The target, an alpha/beta hydrolase from Butyricicoccus pullicaecorum: MKLALIFPGIGYHADKPLLYYSTRLARNAGFDTRTIQYAPFPDDALRSRERMLACVRQALDAAEAQFGSIDFTQCEELLFISKSIGTAVASLFADRHGLTPFHFYFTPVDASLPRLQPRGIVFHGTADPLATTELVAETCREKELPLHLTGHGNHSLETGQVLDDVRELRHVLELCEHYLKTL

The starting design, a 94-residue minibinder: LSFLSSDEIMELAKRDPIKALERVFELAKDYYLNGSGSGASEEIKELFMREAETDFRIFKRAMERAIEKGDKELIAKILKIFILNMEFLIEEYQ

Co-folded model of the target and the binder:
Amino acid sequence: MKLALIFPGIGYHADKPLLYYSTRLARNAGFDTRTIQYAPFPDDALRSRERMLACVRQALDAAEAQFGSIDFTQCEELLFISKSIGTAVASLFADRHGLTPFHFYFTPVDASLPRLQPRGIVFHGTADPLATTELVAETCREKELPLHLTGHGNHSLETGQVLDDVRELRHVLELCEHYLKTL
Amino acid sequence: LSFLSSDEIMELAKRDPIKALERVFELAKDYYLNGSGSGASEEIKELFMREAETDFRIFKRAMERAIEKGDKELIAKILKIFILNMEFLIEEYQ
Repeated sequence: MKLALIFPGIGYHADKPLLYYSTRLARNAGFDTRTIQYAPFPDDALRSRERMLACVRQALDAAEAQFGSIDFTQCEELLFISKSIGTAVASLFADRHGLTPFHFYFTPVDASLPRLQPRGIVFHGTADPLATTELVAETCREKELPLHLTGHGNHSLETGQVLDDVRELRHVLELCEHYLKTL
Repeated sequence: LSFLSSDEIMELAKRDPIKALERVFELAKDYYLNGSGSGASEEIKELFMREAETDFRIFKRAMERAIEKGDKELIAKILKIFILNMEFLIEEYQ
């Protein structure tokens, strides 16, 4: 069985474009998909490192409750699709279970960078206030992770120019599809 | 872990940010191996060290780029984030 687990961000839930379309690409590639369901997070969840880490712990507990009983030895391919603080949750869950899935890492935050696993692709917006481009780039270099930069993109990989943003979304999804064909 | 952001480290960072990173790294290792994590298994200590050393390499390279650009705000940001990452790593492995 091919299994994809989706780890959304706090305010970037699974029906937003990056997660919605990458999940559908995974289904088209024959993956069964399952999305973590979070309990509500406080409005200030992304305001500080401490608040983000508390949310990561809460989300990791939810991942264990929802995914912890899965027999991953029955998976011929494993894909984790994650966003923002969800990149830390996905990485920690994979480490805890001894898993090395392929990762789609959408817009990791500075706090998640040490946790990224060395199998996948990273997408970063150079105007993202929650991640330092230099740290993202050096992390990807060290871990040999392919990195796609969205010039002037924010934490959603968007610049605010709608048609440019749609064009960029297509590029991002073309990369996702490329890697899916190798799984 | 306010000792990782002491006045001594902040003053050192003004004149030599790379040495400030090195000092933070040394203090975090000492605190964990000889303190909060001294009772951890050798396997857990090795995991801590591997992650700390990897993070130090990443941050050193990013700091070198920031110094080359003369970007003082980025230099300060990189040091702050490194300190926070070392604090998180200590908490995770104790």

The site was mostly helical and ran from an acidic side (target Glu134, Glu138 and Glu142), across hydrophobic Leu135, to a basic side (target Arg49, Arg57 and Arg115). The binder's third helix covered most of the acidic side, and its fourth helix reached the basic side.

Structures and binding changes alike were computed, and none was measured in the lab. Each round made several replacements in the reference, meaning the best binder so far, so any blame or credit given to one residue is an inference. Replaced residues always belong to the binder, and target residues are marked as such.

## Round 1

Swapping in Asp55 to Glu, Arg61 to Gln, Lys77 to Arg and Leu84 to Pro left a far weaker predicted binder. Arg61 had formed salt bridges with target Glu138 and Glu142, which neutral glutamine cannot do. Leu84 had rested against target Arg49, and proline there probably distorted the fourth helix. The variant could not be placed reliably, so its own contacts were unknown.

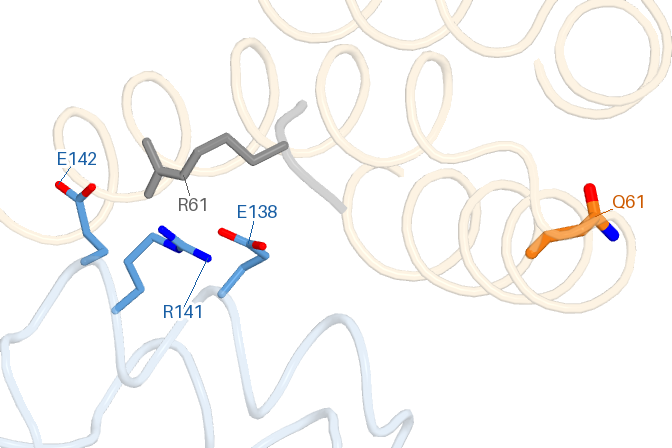
Arg61 (gray) to Gln (orange) near target Glu138, Arg141 and Glu142 (blue), with the variant laid onto the reference pose. Only one of the repeated predictions is pictured each time, with dashes for its possible hydrogen bonds; the description keeps to bonds found in a majority of the models.

## Round 2

Predicted binding after Arg57 to Tyr, Phe59 to Pro, Leu74 to Pro and Ile81 to Val was much weaker. Tyr57 still touched target Glu142 but lost the salt bridge, and Pro59 hardly reached target Leu135, where phenylalanine had packed. Val81 kept the isoleucine's partners. Proline lacks the backbone NH that a helix needs, so putting one in each binding helix was the likeliest problem.

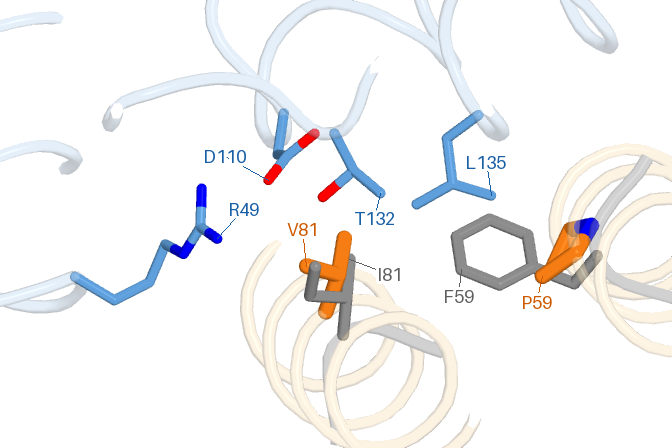
Ile81 to Val and Phe59 to Pro, with target Arg49, Asp110, Thr132 and Leu135.

## Round 3

Computationally, the binder carrying Phe59 to His, Arg61 to Glu, Leu74 to Glu and Leu89 to Met bound far less favorably than the reference. No trustworthy pose emerged. Arg61 had paired with target Glu138 and Glu142, and Leu74 had leaned on target Glu134, so the new glutamates were probably repelled by the acidic side.

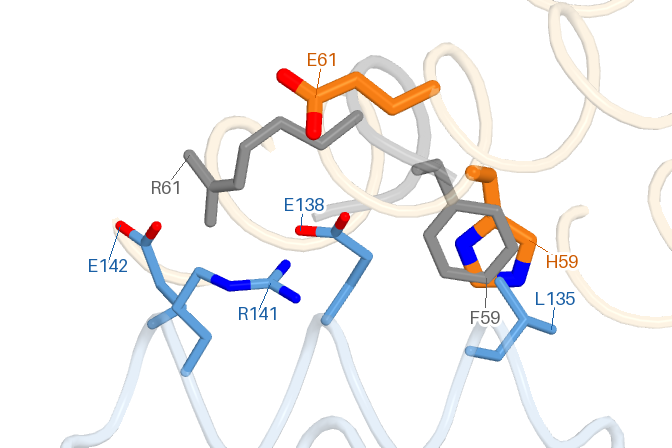
Arg61 to Glu and Phe59 to His, with target Leu135, Glu138, Arg141 and Glu142.

## Round 4

Introducing Thr54 to Ser, Leu74 to Glu, Lys77 to Arg and Glu87 to Leu made the modelled binding far weaker. Ser54 lost the threonine's contact with target Glu142, and Arg77 failed to keep the lysine's hydrogen bond to target Thr132. Glu74 put a negative charge beside target Glu134, while binder Arg61 lost its bridge to target Glu138. Together these suggested a loosened hold on the acidic side.

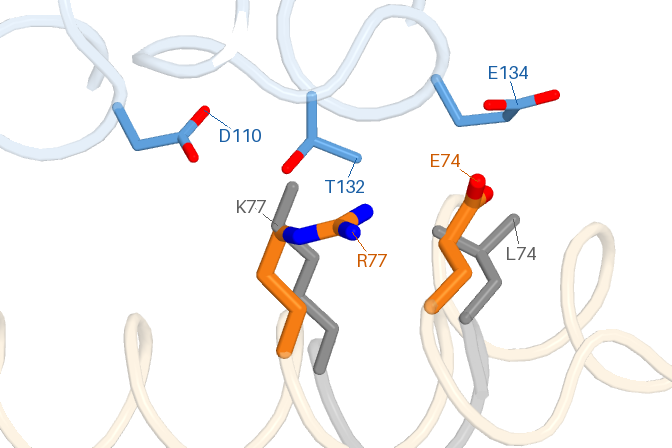
Leu74 to Glu and Lys77 to Arg, with target Asp110, Thr132 and Glu134.

## Round 5

Binding after Leu74 to Phe, Glu87 to Met, Leu89 to Val and Glu92 to Asp was predicted to be much weaker. The local contacts explained little, since Phe74 still met target Glu134 and Asp92 still paired with target Arg115. Losses on the third helix may have mattered more, as binder Thr54 left target Glu142 and binder Arg61 lost its bridge to target Glu138.

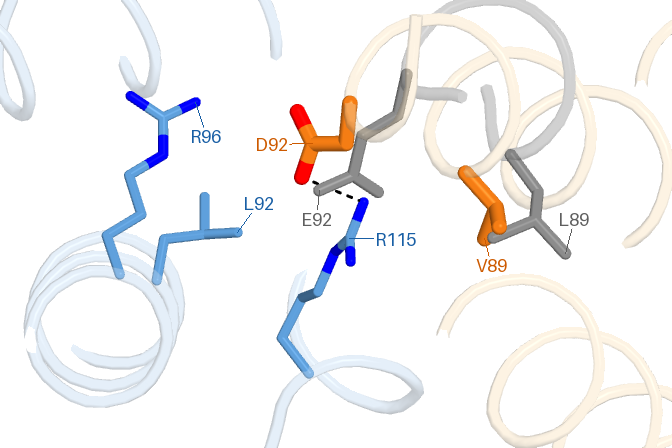
Glu92 to Asp and Leu89 to Val, with target Leu92, Arg96 and Arg115.

## Round 6

In the calculations, the binder with Glu51 to Asp, Arg57 to Tyr, Ile81 to Met and Glu92 to Gly fared far worse than the reference. Its placement was uncertain, leaving only the old contacts as evidence. Glu51 and Glu92 had paired with target Arg115, binder Arg57 with target Glu142, and Ile81 had sat against target Asp110 and Leu135. Removing or shortening those charged side chains probably hurt, and glycine also tends to weaken helices.

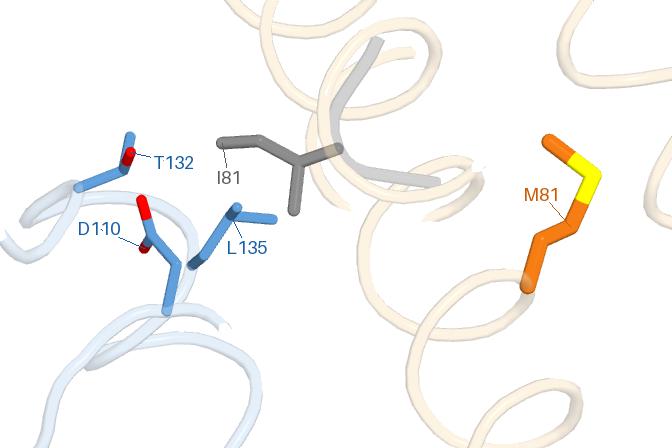
Ile81 to Met, laid onto the reference pose, with target Asp110, Thr132 and Leu135.

## Round 7

Changing Arg57 to Gln, Phe59 to Glu, Leu84 to Lys and Glu91 to Arg gave a far weaker predicted binder. There was no dependable pose, but the chemistry looked mismatched. Positive charges went where Leu84 and Glu91 had met target Arg49 and Arg57, and a carboxylate replaced the ring covering target Leu135.

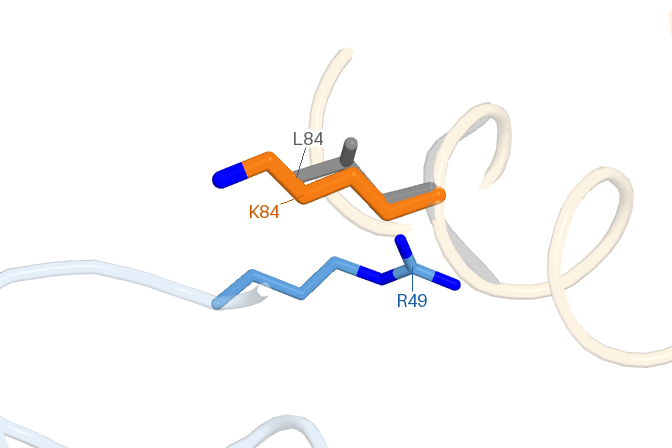
Leu84 to Lys, overlaid on the reference pose, beside target Arg49.

## Round 8

Computed binding after Ile58 to Met, Arg65 to Leu, Phe88 to Asn and Glu92 to Tyr was far weaker. Ile58 had nestled among target Glu138, Thr139 and Glu142, and Phe88 had lain against target Leu53 and Arg115. Disturbing that packing and removing the charge of Glu92 could account for the drop, though the new complex was too uncertain to check.

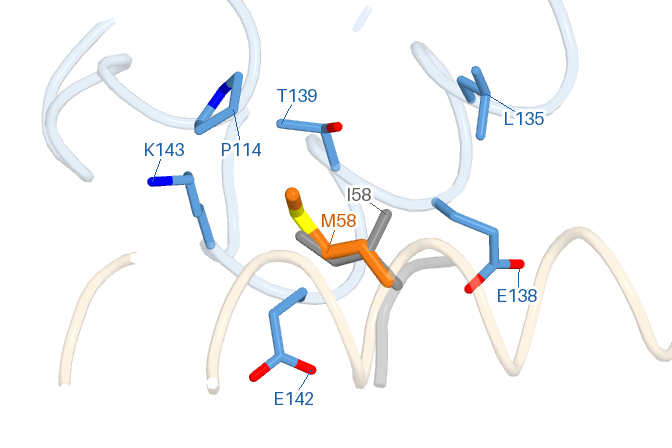
Ile58 to Met, with target residues including Leu135, Glu138, Thr139 and Glu142.

## Round 9

Computationally, the binder carrying Phe59 to His, Ala62 to Val, Ile81 to Val and Leu84 to Asp bound more favorably than the reference. Ala62 had touched only target Glu134, whereas valine also reached target Leu135 and Glu138, plausibly filling spare room. His59 and Val81 kept their predecessors' packing, and Asp84 set a complementary charge against target Arg49.

Binder Asn85 also gained a hydrogen bond to the backbone of target Asp110, although binder Lys69 and Lys77 lost their polar interactions. All four replacements were carried forward as the new reference.

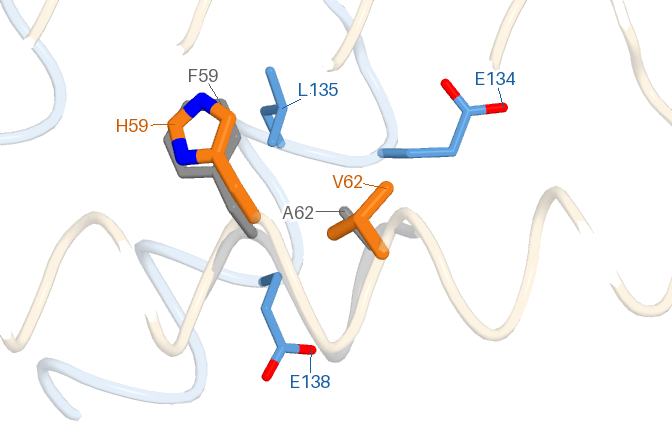
Ala62 to Val and Phe59 to His, with target Glu134, Leu135 and Glu138.

## Round 10

Swapping in Val81 to Ile, Asp84 to Glu, Glu91 to Met and Glu92 to Asn left a weaker predicted binder. Ile81 had the same partners as valine, and Glu84 gained a salt bridge to target Arg49. However, Glu91 and Glu92 had paired with target Arg57 in this reference, and their neutral successors made no lasting contact. That loss apparently outweighed the gain.

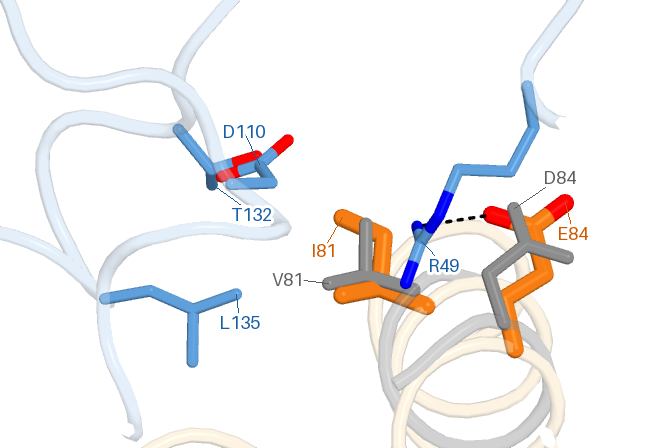
Val81 to Ile and Asp84 to Glu, with target Arg49, Asp110, Thr132 and Leu135.

## Round 11

Predicted binding after Asp55 to Lys, Arg65 to Gln, Leu89 to Val and Glu91 to Asn was much weaker. Lys55 stayed against target Pro114, but Gln65 lost a salt bridge to target Glu138 and Asn91 lost one to target Arg57. The shorter Val89 no longer reached target Arg115. Both charged sides of the site thus seemed less well held.

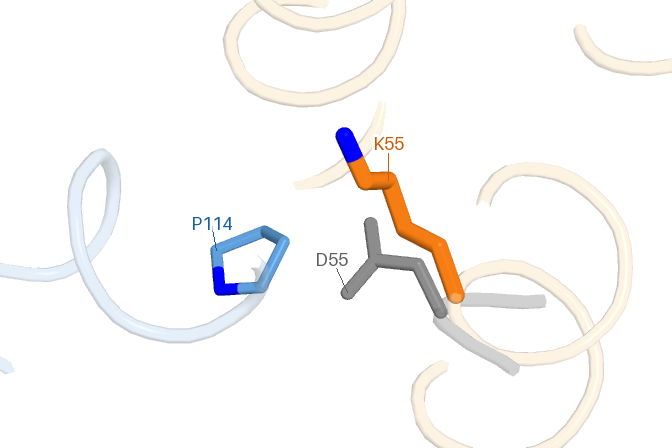
Asp55 to Lys beside target Pro114.

## Round 12

As modelled, the binder with Val62 to Leu, Val81 to Asn, Asp84 to Ser and Glu92 to Asp bound far less favorably than the reference. Leu62, though larger than valine, lost the contact with target Glu138. Asn81 hydrogen-bonded to target Arg49 but put a polar amide against target Leu135, and Ser84 removed the charge facing that arginine. Binder Asn85 also lost its backbone bond to target Asp110, suggesting a poorer fit in the center.

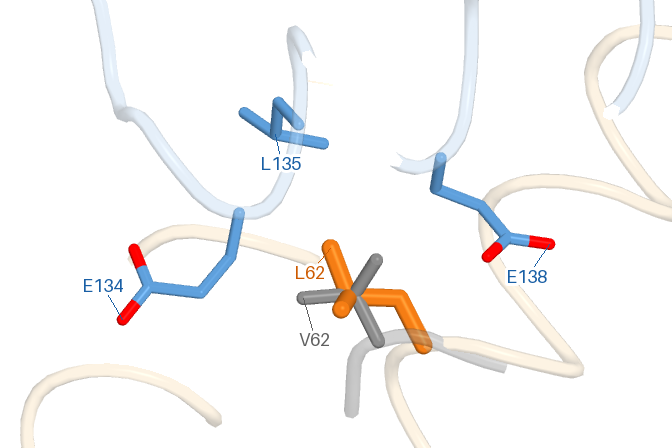
Val62 to Leu, with target Glu134, Leu135 and Glu138.

## Round 13

Introducing Arg65 to Tyr, Val81 to Pro, Phe88 to Val and Glu92 to Asp weakened the predicted binding. The binder shifted on the target, and Tyr65, Pro81 and Asp92 were left without regular partners. Phe88 had covered target Leu53 and Ala111, while valine only grazed target Glu50. A lost ring and a proline probably helped unseat the fourth helix.

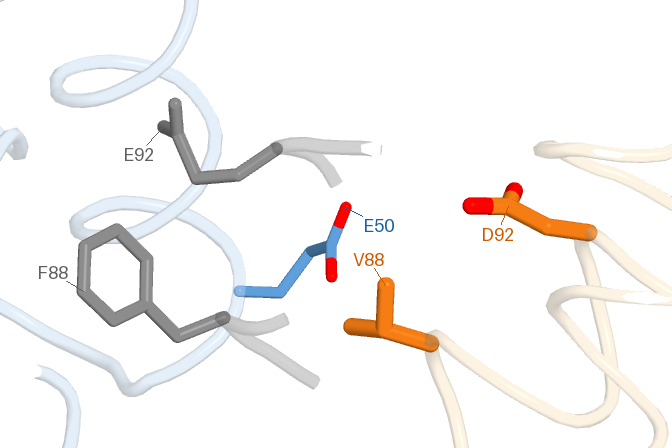
Phe88 to Val and Glu92 to Asp, with target Glu50 and the old binder laid onto the new pose.

## Round 14

Binding after Val62 to Pro, Asp84 to Phe, Asn85 to Glu and Glu91 to Trp was computed to be far weaker. Packing did not explain it, since Pro62 kept the valine's partners and Phe84 added target Met52 and Ala111. Likelier causes were proline straining the third helix and Glu85 losing the asparagine's hydrogen bond to the backbone of target Asp110.

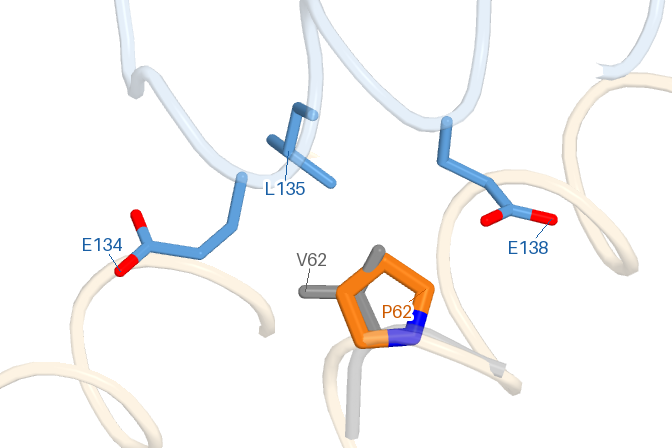
Val62 to Pro, with target Glu134, Leu135 and Glu138.

## Round 15

Computationally, the binder carrying Asp84 to Glu, Glu87 to Ala, Glu91 to Trp and Tyr93 to His bound comparably to the reference. Ala87 gave up a salt bridge to target Arg49 but still touched it. Trp91 traded its predecessor's salt bridge for packing against target Leu53 and Arg57, and His93 hydrogen-bonded to target Arg115, where tyrosine had packed. Gains and losses seemed to cancel, and the reference stayed unchanged.

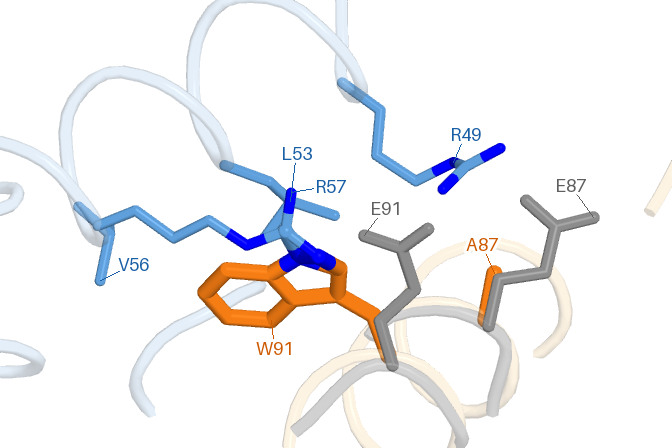
Glu91 to Trp and Glu87 to Ala, with target Arg49, Leu53, Val56 and Arg57.

## Round 16

Changing Arg57 to Tyr, Arg61 to Trp, Lys77 to Ser and Asn85 to Val produced a far weaker predicted binder. No convincing pose was found. The binder's arginines had engaged target Glu138 and Glu142, and aromatic bulk probably could not stand in for their charge. Nor could a valine side chain supply the hydrogen bond that Asn85 had made to target Asp110.

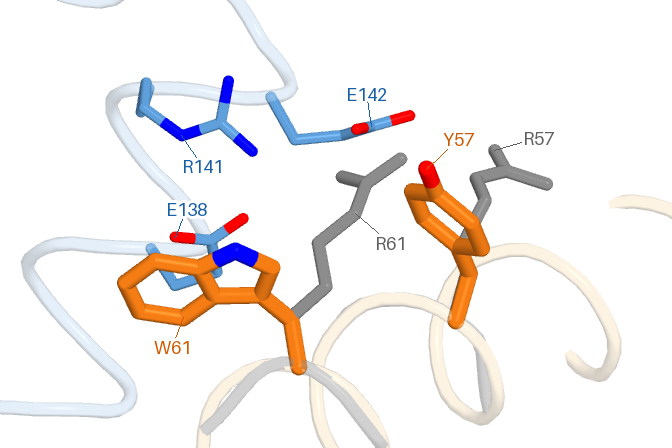
Arg61 to Trp and Arg57 to Tyr, laid onto the reference pose, with target Glu138, Arg141 and Glu142.

## Round 17

Predicted binding after Glu46 to Arg, Leu47 to Ala, Glu51 to Lys and Glu87 to Ala was stronger. Glu51 had paired with target Arg115 but also sat near the like charge of target Asp95. Lysine formed a salt bridge with that aspartate instead, the most plausible source of the gain. Ala87 remained against target Arg49 without the old salt bridge. Positions 46 and 47 had no consistent target contact before or after, though an indirect effect was possible. All four replacements were kept.

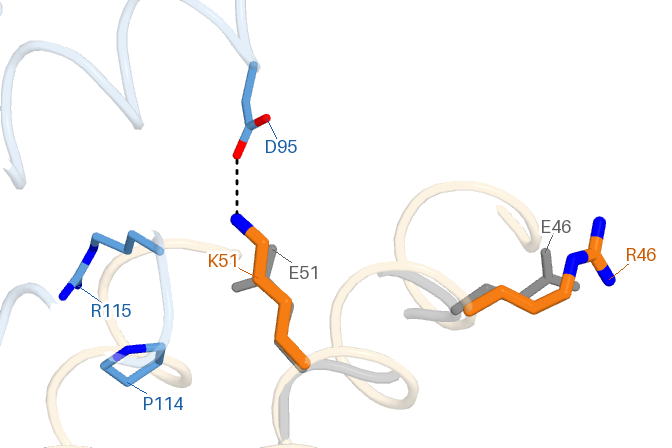
Glu51 to Lys and Glu46 to Arg, with target Asp95, Pro114 and Arg115.

## What the predictions favored

The best design overall combined the replacements from rounds 9 and 17: LSFLSSDEIMELAKRDPIKALERVFELAKDYYLNGSGSGASEEIKRAFMRKAETDFRIHKRVMERAIEKGDKELIAKILKVFIDNMAFLIEEYQ

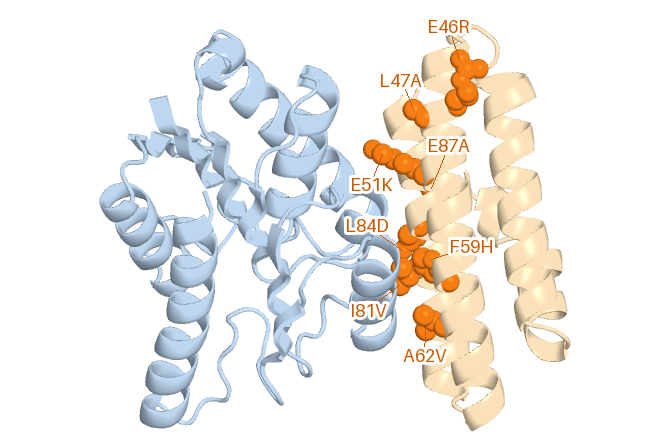
The whole final complex, with the target in pale blue, the binder in pale orange and side chains that differ from the start as orange spheres.

This design had a confidently modelled interface and was predicted to bind better than the start. The predictions favored matching charge to each part of the site. Binder Arg57, Arg61 and Arg65 faced the patch formed by target Glu138 and Glu142, and binder Lys51 paired with target Asp95. On the basic side, binder Asp84, Glu91 and Glu92 paired with target Arg49, Arg57 and Arg115, respectively. That side allowed some freedom, as a design with Glu84 and Trp91 held its ground.

In the center, the predictions favored close fit over sheer bulk. Binder Ile58 lay against target Thr139 and the neighboring glutamates, while binder His59, Val62 and Val81 surrounded target Leu135. The amide of binder Asn85 bonded to the backbone of target Asp110, and the large ring of binder Phe88 covered target Arg49, Met52, Leu53 and Ala111.

The things to avoid, on these predictions, were prolines in either binding helix, like charges facing either side of the site, removal of the third helix's interface arginines, and small side chains at binder position 88. No replacement was tested alone, so the overall pattern of intact helices, a snug center and complementary charges was better supported than any single choice of residue.